Researcher: The target is the toxin co-regulated pilus biosynthesis Q family protein from Burkholderiaceae.

Target sequence: MTAVSAASEPGFALQAGQSLQAQLQSWATDAGWTVVWTSPDDWVVPGGQRYAGPFADAARQVIEALALDGADIRADLYMGNRTLVVHVAGEDE

Starting binder sequence: MSEKEEKIYKGYKKLLKMIEDGKMTDKQDAIDMIKKFIRIIDKRLKKRKNKKMKKLAKEFKRLLAKIEN

The two are predicted to dock like this:
Amino acid sequence: MTAVSAASEPGFALQAGQSLQAQLQSWATDAGWTVVWTSPDDWVVPGGQRYAGPFADAARQVIEALALDGADIRADLYMGNRTLVVHVAGEDE
Amino acid sequence: MSEKEEKIYKGYKKLLKMIEDGKMTDKQDAIDMIKKFIRIIDKRLKKRKNKKMKKLAKEFKRLLAKIEN
């Protein structure tokens, strides 16, 4: 059985059971982006999945998936400074 | 300050420091970012007092004035 490497494929792999914050930071480092975390919460993504890159597209997809699933999370992407800011969508009432 | 509020504060403090250190080279992008977060922080302050967050909002407003001039 021959192992096949996918090292040159565009995209980012999200691993189940691990911190969303830690994984997004790792992706950002590889892509030359900065992540600023301003949410009080962190999430664990339910299943392993690969997201097509570049980083901005992959990060957006992950955050949107969590938001659709009810997480109080939002991402602002600042392309000119290659900065992702993760924050809460709603306000404390 | 609760643990959750401290995490939020630390995130915005990091952002402020990045801008102060000149790490944000796209000026208009930095302006948009600062304006957005002033709005968010001010909304949070309307719901719950936080002296550290109030000071931080003032620092962002001061920084915005510097960048726009």

Modeller: Every structure and outcome here is a computed prediction, and none has been measured.

Researcher: The first design changes binder Met33 to Phe and Lys43 to Ile. Met33 rests on target Tyr78 and Thr83, while Lys43 grazes target Glu91. What happens?

Modeller: The modelled interface deteriorates sharply, and the binder has no reliable placement. A rigid ring may fit poorly where flexible methionine sits, but either mutation could be responsible.

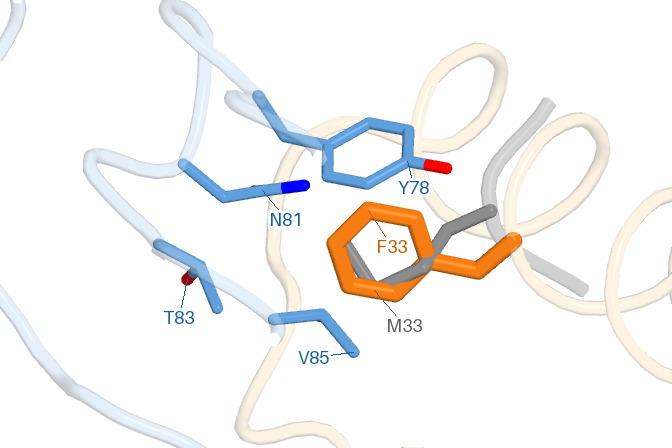
Binder Met33 to Phe near target Tyr78, Asn81, Thr83 and Val85, with the old side chain gray, the new one orange and target residues blue. Dashes in these pictures mark polar contacts in a single prediction; a bond that most other predictions lack is treated as absent in the text.

Researcher: What about Met33 to Phe with Lys36 to Leu, replacing a salt bridge partner of target Asp76?

Modeller: Again the modelled interface deteriorates badly, leaving the binding position uncertain. Suspicion falls on the shared Phe33, though the lost charge pair could also matter. The starting binder remains the template, the best design so far.

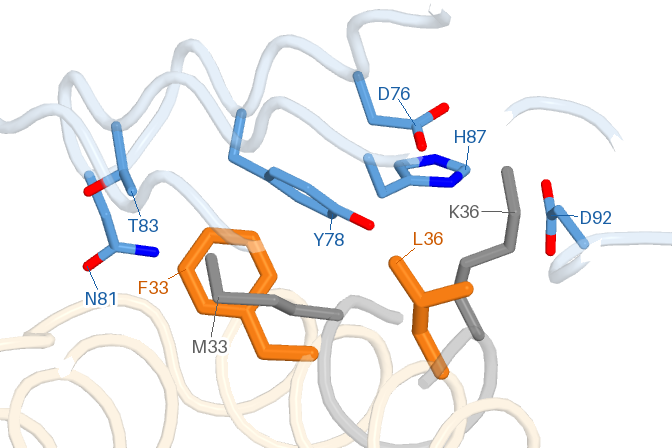
Binder Met33 to Phe and Lys36 to Leu, with target Asp76, Tyr78, Thr83 and His87.

Researcher: Take Gly11 to Ile and Lys47 to Trp. Gly11 skims target Val36, Trp37 and Thr38, and Lys47 hardly reaches target Glu91.

Modeller: The modelled interface deteriorates. Ile11 meets target Val36 and Trp47 finds no lasting partner, while binder Lys14 loses its hydrogen bond to the target backbone. Added bulk at position 11 may shift the first helix against that strand.

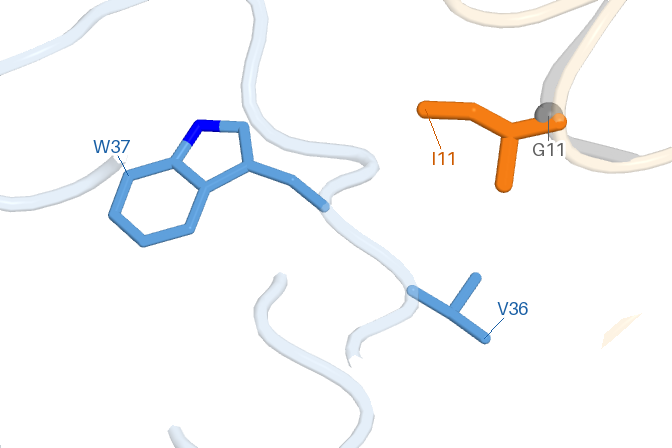
Binder Gly11 to Ile beside target Val36 and Trp37, with the old binder laid onto the new pose.

Researcher: And Phe37 to Met with Arg44 to His? Phe37 lies against target Tyr78 and Val85, and Arg44 brushes target Val88 and Glu91.

Modeller: The modelled interface is essentially unchanged, so the template stays. Met37 keeps the Val85 contact, and His44 makes no steady one. The ring at position 37 seems dispensable.

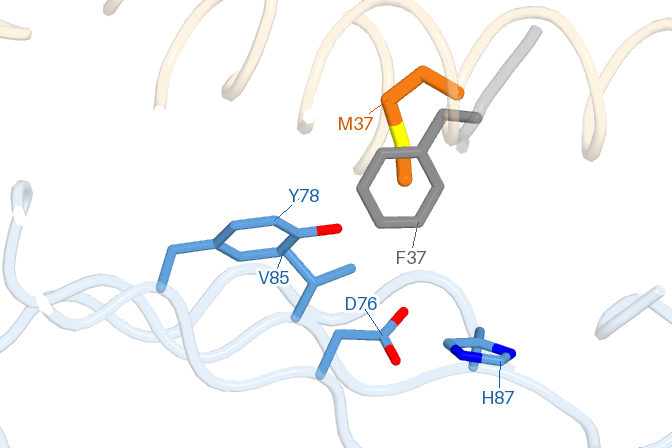
Binder Phe37 to Met, with target Asp76, Tyr78, Val85 and His87.

Researcher: Consider Lys14 to Phe and Ile40 to Gln. Lys14 hydrogen bonds to the backbone of target Val35, and Ile40 leans on target His87.

Modeller: The modelled interface improves, and this becomes the template. Phe14 covers target Thr34 and Val36, while Gln40 lies against target Glu91. Covering exposed strand side chains may be worth more than the lost hydrogen bond, and glutamine may suit the polar loop, but their shares cannot be separated.

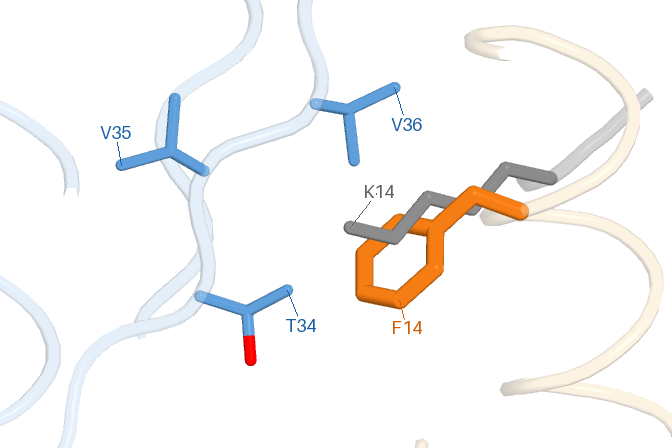
Binder Lys14 to Phe, with target Thr34, Val35 and Val36.

Researcher: How about Tyr12 to Met and Asp26 to Asn? Tyr12 touches target Thr38. Asp26 sits on target Gly80, and its backbone hydrogen bonds to target Asn81.

Modeller: With these the modelled interface improves, and both carry forward. Each keeps its predecessor's contacts, while binder Lys7 now packs against target Pro40 and binder Met33 against target Val85. Losing a negative charge may help against this acidic target, though the contacts offer no clear explanation.

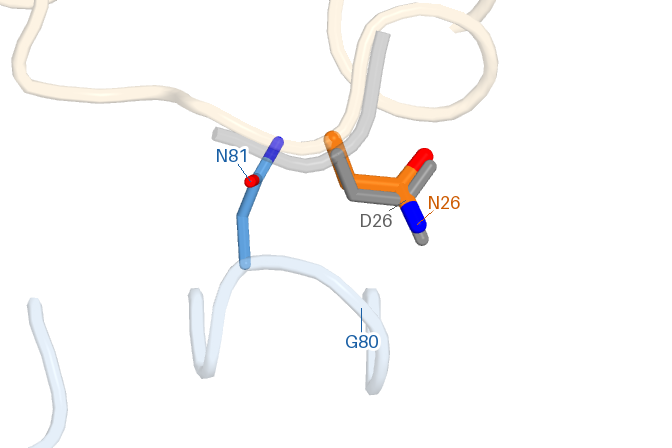
Binder Asp26 to Asn, with target Gly80 and Asn81.

Researcher: Take Lys36 to Arg and Gln40 to Tyr. Lys36 pairs with target Asp76, and Gln40 now only grazes target His87 and Glu91.

Modeller: The modelled interface deteriorates greatly, even though Arg36 forms salt bridges with target Asp76 and Asp92, and Tyr40 rests on Glu91. Binder Met12 loses target Thr38, and binder Phe37 loses target Val36. The larger side chains may disturb how the helices sit.

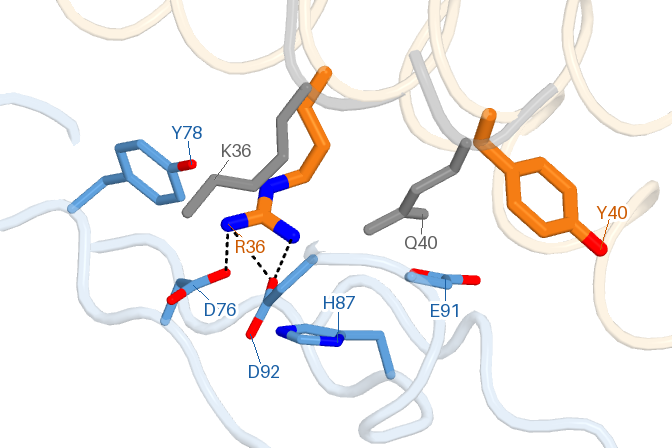
Binder Lys36 to Arg and Gln40 to Tyr, with target Asp76, His87, Glu91 and Asp92.

Researcher: What of Leu15 to Tyr with Asn26 to Asp? Leu15 packs against target Val36, and Asn26 meets target Gly80 and Asn81.

Modeller: Here the modelled interface deteriorates. Both replacements keep those partners, but binder Met12 leaves target Thr38 and binder Met24 leaves target Thr83. Tyrosine may be too bulky, or the restored charge may be unwelcome.

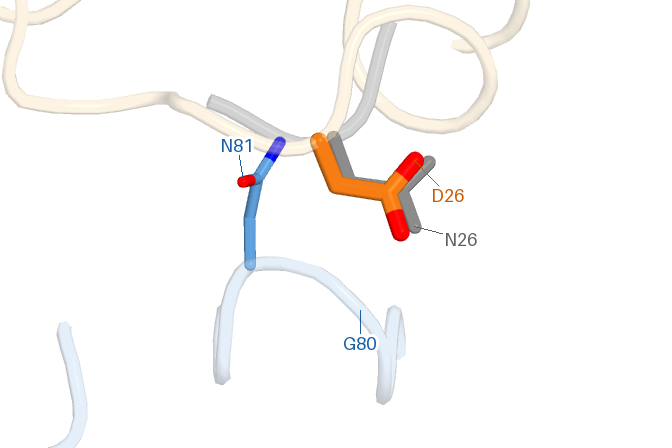
Binder Asn26 to Asp, with target Gly80 and Asn81.

Researcher: This design combines Ile8 to Val, Lys36 to Leu and Lys43 to Met. Ile8 touches target Pro40, while Lys36 and Lys43 form salt bridges with target Asp76 and Glu93, respectively.

Modeller: The modelled interface improves, giving a new template. Val8 contacts target Thr38 and Pro40, Leu36 meets target His87, and Met43 meets target Gly90. Binder Gln40 also gains a hydrogen bond to the backbone of target Val88. Close packing plausibly outweighs the salt bridges, which compete with water. Leu36 is evidently tolerated here, adding to the doubt about Phe33 in their earlier pairing.

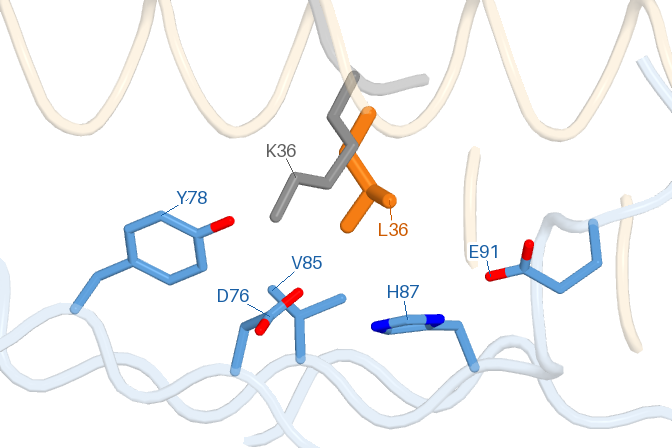
Binder Lys36 to Leu, with target Asp76, Tyr78, Val85 and His87.

Researcher: And Phe14 to Gln with Met33 to Phe? Phe14 covers target Thr34 and Val36, and Met33 lies on target Tyr78 and Val85.

Modeller: The modelled interface deteriorates severely. Gln14 trades that cover for a hydrogen bond to the backbone of target Val35, resembling the original lysine. Phe33 touches target Tyr78, Thr83 and Val85. Lost nonpolar cover and an awkward ring could both contribute.

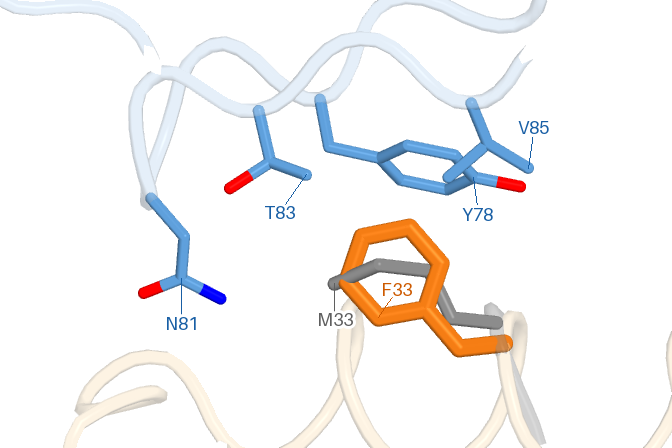
Binder Met33 to Phe, with target Tyr78, Asn81, Thr83 and Val85.

Researcher: Consider Leu15 to Ile and Asp29 to Ile. Leu15 contacts target Val36. Asp29 rests on target Tyr78 and hydrogen bonds to the backbone of target Gly80 and Asn81.

Modeller: There is a steep deterioration in the modelled interface, with no dependable docking position. Isoleucine cannot accept hydrogen bonds through its side chain, so an anchor is probably lost at 29. Branching near the backbone at 15 may also hurt.

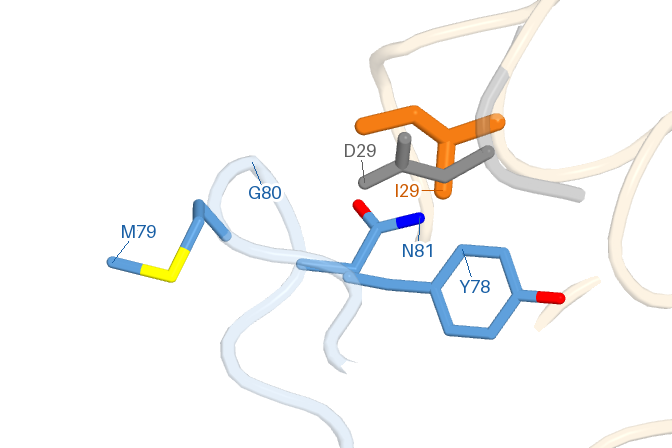
Binder Asp29 to Ile, with target Tyr78, Met79, Gly80 and Asn81.

Researcher: What about Met12 to Thr, at the contact with target Thr38, together with Asp29 to Met, at that same target loop?

Modeller: The modelled interface deteriorates markedly. Thr12 scarcely reaches Thr38. Met29 packs against target Tyr78, Met79 and Gly80 but lacks the hydrogen bonds. Both Asp29 replacements suggest that nonpolar contact is a poor substitute there, although neither comes alone.

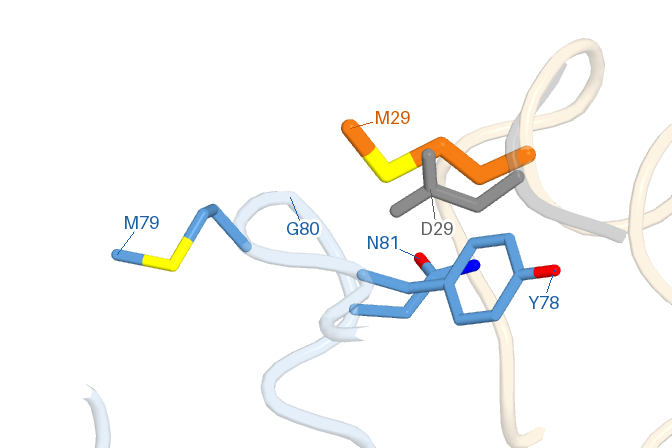
Binder Asp29 to Met, with target Tyr78, Met79, Gly80 and Asn81.

Researcher: Take Leu15 to Ile with Gln40 to Ile. Leu15 sits on target Val36, while Gln40 touches target His87 and bonds to the backbone of target Val88.

Modeller: The modelled interface deteriorates by a wide margin. Ile15 keeps Val36, but binder Phe14 loses it. Ile40 contacts target Thr38, His87 and Glu91 without the hydrogen bond. Altered shape at 15 and lost polarity at 40 are both plausible causes.

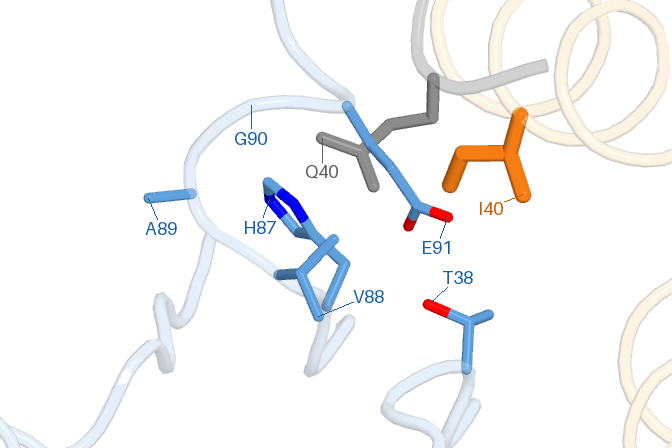
Binder Gln40 to Ile, with target Thr38, His87, Val88 and Glu91.

Researcher: How about Ala30 to Asn and Phe37 to Met? Ala30 just brushes target Asn81, and Phe37 contacts target Val36, Thr38 and Val85.

Modeller: The modelled interface improves, and this design takes over as template. Asn30 hydrogen bonds to Asn81, Met37 keeps Thr38, and binder Leu36 reaches target Val85. Since Met37 appeared earlier in a neutral design, the new hydrogen bond is an appealing explanation, but the background differs too.

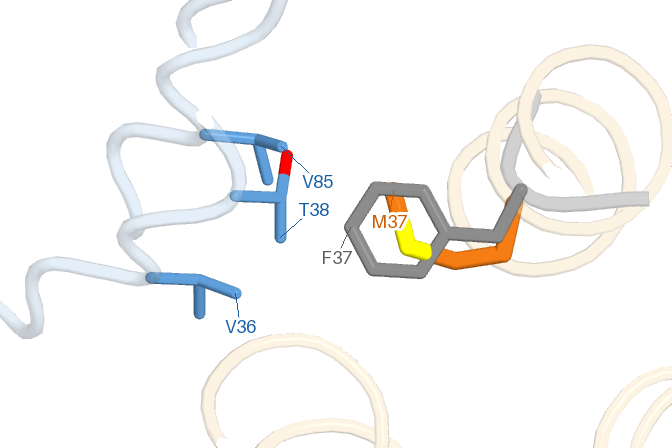
Binder Phe37 to Met, with target Val36, Thr38 and Val85.

Researcher: And Lys7 to Met with Leu15 to Lys? Lys7 hydrogen bonds to target Gln21 and pairs with target Asp42, while Leu15 rests on target Val36.

Modeller: The modelled interface deteriorates heavily. Met7 barely reaches Gln21, and binder Lys4 loses target Pro40 and Asp41. Lys15 keeps Val36 and hydrogen bonds to target Thr83. The mutations probably remove a useful charge near the acidic loop and put one on a nonpolar patch.

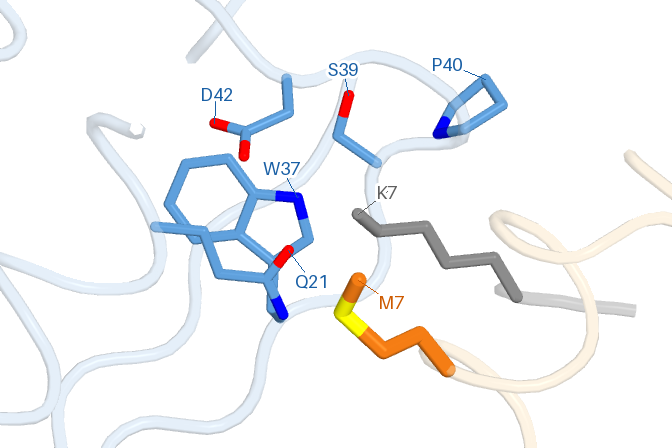
Binder Lys7 to Met, with target Gln21, Trp37, Pro40 and Asp42.

Researcher: Consider Met18 to Asn and Asp32 to Met. Met18 skims target Thr34, and Asp32 lies against target Tyr78.

Modeller: The modelled interface holds about level, and the template is kept. Asn18 has no stable partner, and Met32 only brushes Tyr78. Both positions seem peripheral.

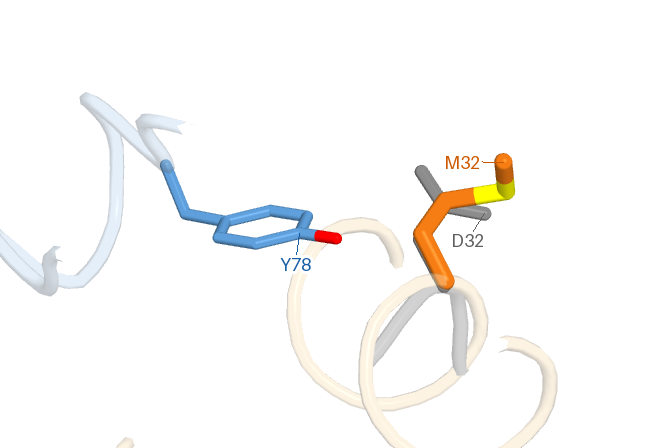
Binder Asp32 to Met, with target Tyr78.

Researcher: What of Gly11 to Asp and Phe14 to Leu? Gly11 grazes target Val36 through Thr38, and Phe14 covers target Thr34 and Val36.

Modeller: A large deterioration of the modelled interface follows. Asp11 touches Val36 and hydrogen bonds to the backbone of target Trp37, but Leu14 makes no lasting contact. Binder Lys4 and Lys7 lose their links to target Asp41 and Gln21, respectively. As with isoleucine, a side chain at 11 may displace the helix, and leucine may lack the ring's reach.

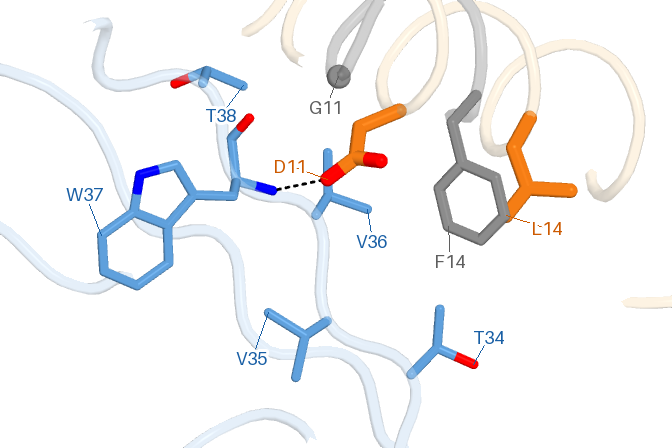
Binder Gly11 to Asp and Phe14 to Leu, with target Thr34, Val36, Trp37 and Thr38.

Researcher: Take Asn30 to Arg and Lys46 to Ile. Asn30 hydrogen bonds to target Asn81, and Lys46 forms a salt bridge with target Glu91.

Modeller: The modelled interface deteriorates. Neither replacement holds a target contact, and the backbone of binder Thr25 loses its bond to Asn81. Arginine is perhaps too long for that spot, though the missing salt bridge may count as well.

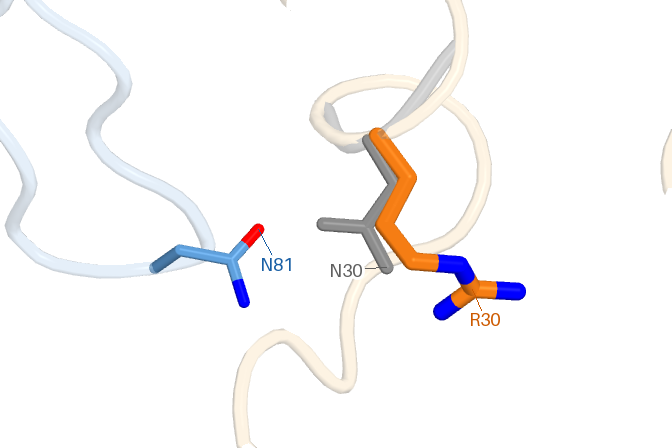
Binder Asn30 to Arg, with target Asn81.

Researcher: And Lys7 to Arg with Met33 to Trp? Lys7 engages target Gln21 and Asp42, while Met33 lies across target Tyr78, Asn81, Thr83 and Val85.

Modeller: The modelled interface deteriorates strongly. Arg7 switches to target Trp37 and the backbone of target Pro40. Trp33 keeps methionine's partners, but binder Met24, Leu36 and Lys46 lose target Thr83, Val85 and Glu91, respectively. As with phenylalanine, a ring at 33 may crowd the interface, though the change at 7 could share the blame.

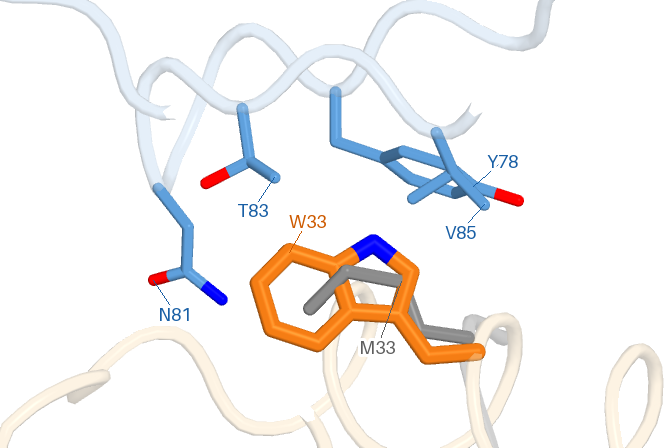
Binder Met33 to Trp, with target Tyr78, Asn81, Thr83 and Val85.

Researcher: Which design is best overall?

Modeller: The template formed by Ala30 to Asn and Phe37 to Met. It also carries Ile8 to Val, Tyr12 to Met, Lys14 to Phe, Asp26 to Asn, Lys36 to Leu, Ile40 to Gln and Lys43 to Met. Its modelled interface improves greatly on the start and is confidently predicted.

Final binder sequence: MSEKEEKVYKGMKFLLKMIEDGKMTNKQDNIDMIKLMIRQIDMRLKKRKNKKMKKLAKEFKRLLAKIEN

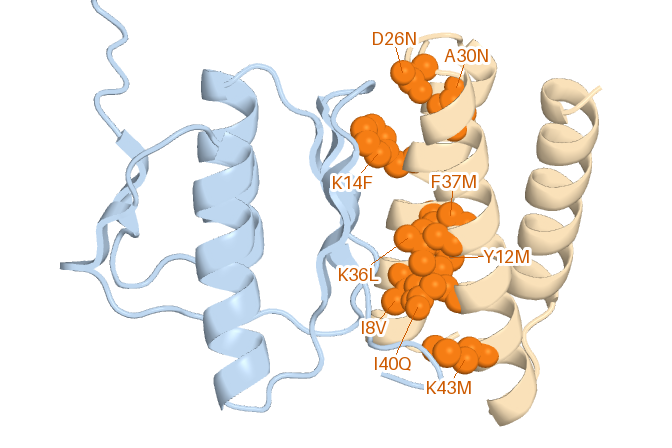
The final complex, with the target pale blue, the binder pale orange and side chains that differ from the start as orange spheres.

Researcher: What does this target want from a binder?

Modeller: Mutations always come in groups here, so preferences at single positions are inferences. On the binder's first helix, the predictions favor Phe14 and Leu15 over target Val36, nonpolar Val8 and Met12 by target Thr38, and room left by Gly11. Lys4 and Lys7 complement target Asp41 and Asp42.

At the target loop around Gly80 and Asn81, they favor short polar side chains, binder Asn26, Asp29 and Asn30, supported by backbone hydrogen bonds. Along the second helix, they favor flexible Met33 and nonpolar Leu36 across target Tyr78, Val85 and His87, with Met37 beside target Thr38. Gln40 bonds to the backbone of target Val88, while Met43 and Lys46 meet the target's Gly90 and Glu91.

They argue against aromatic rings at binder position 33, bulk at 11, nonpolar residues at 29, isoleucine or tyrosine at 40, and replacing Lys7, Phe14 or Leu15. In these models, an extra salt bridge or hydrogen bond does not make up for disturbed packing.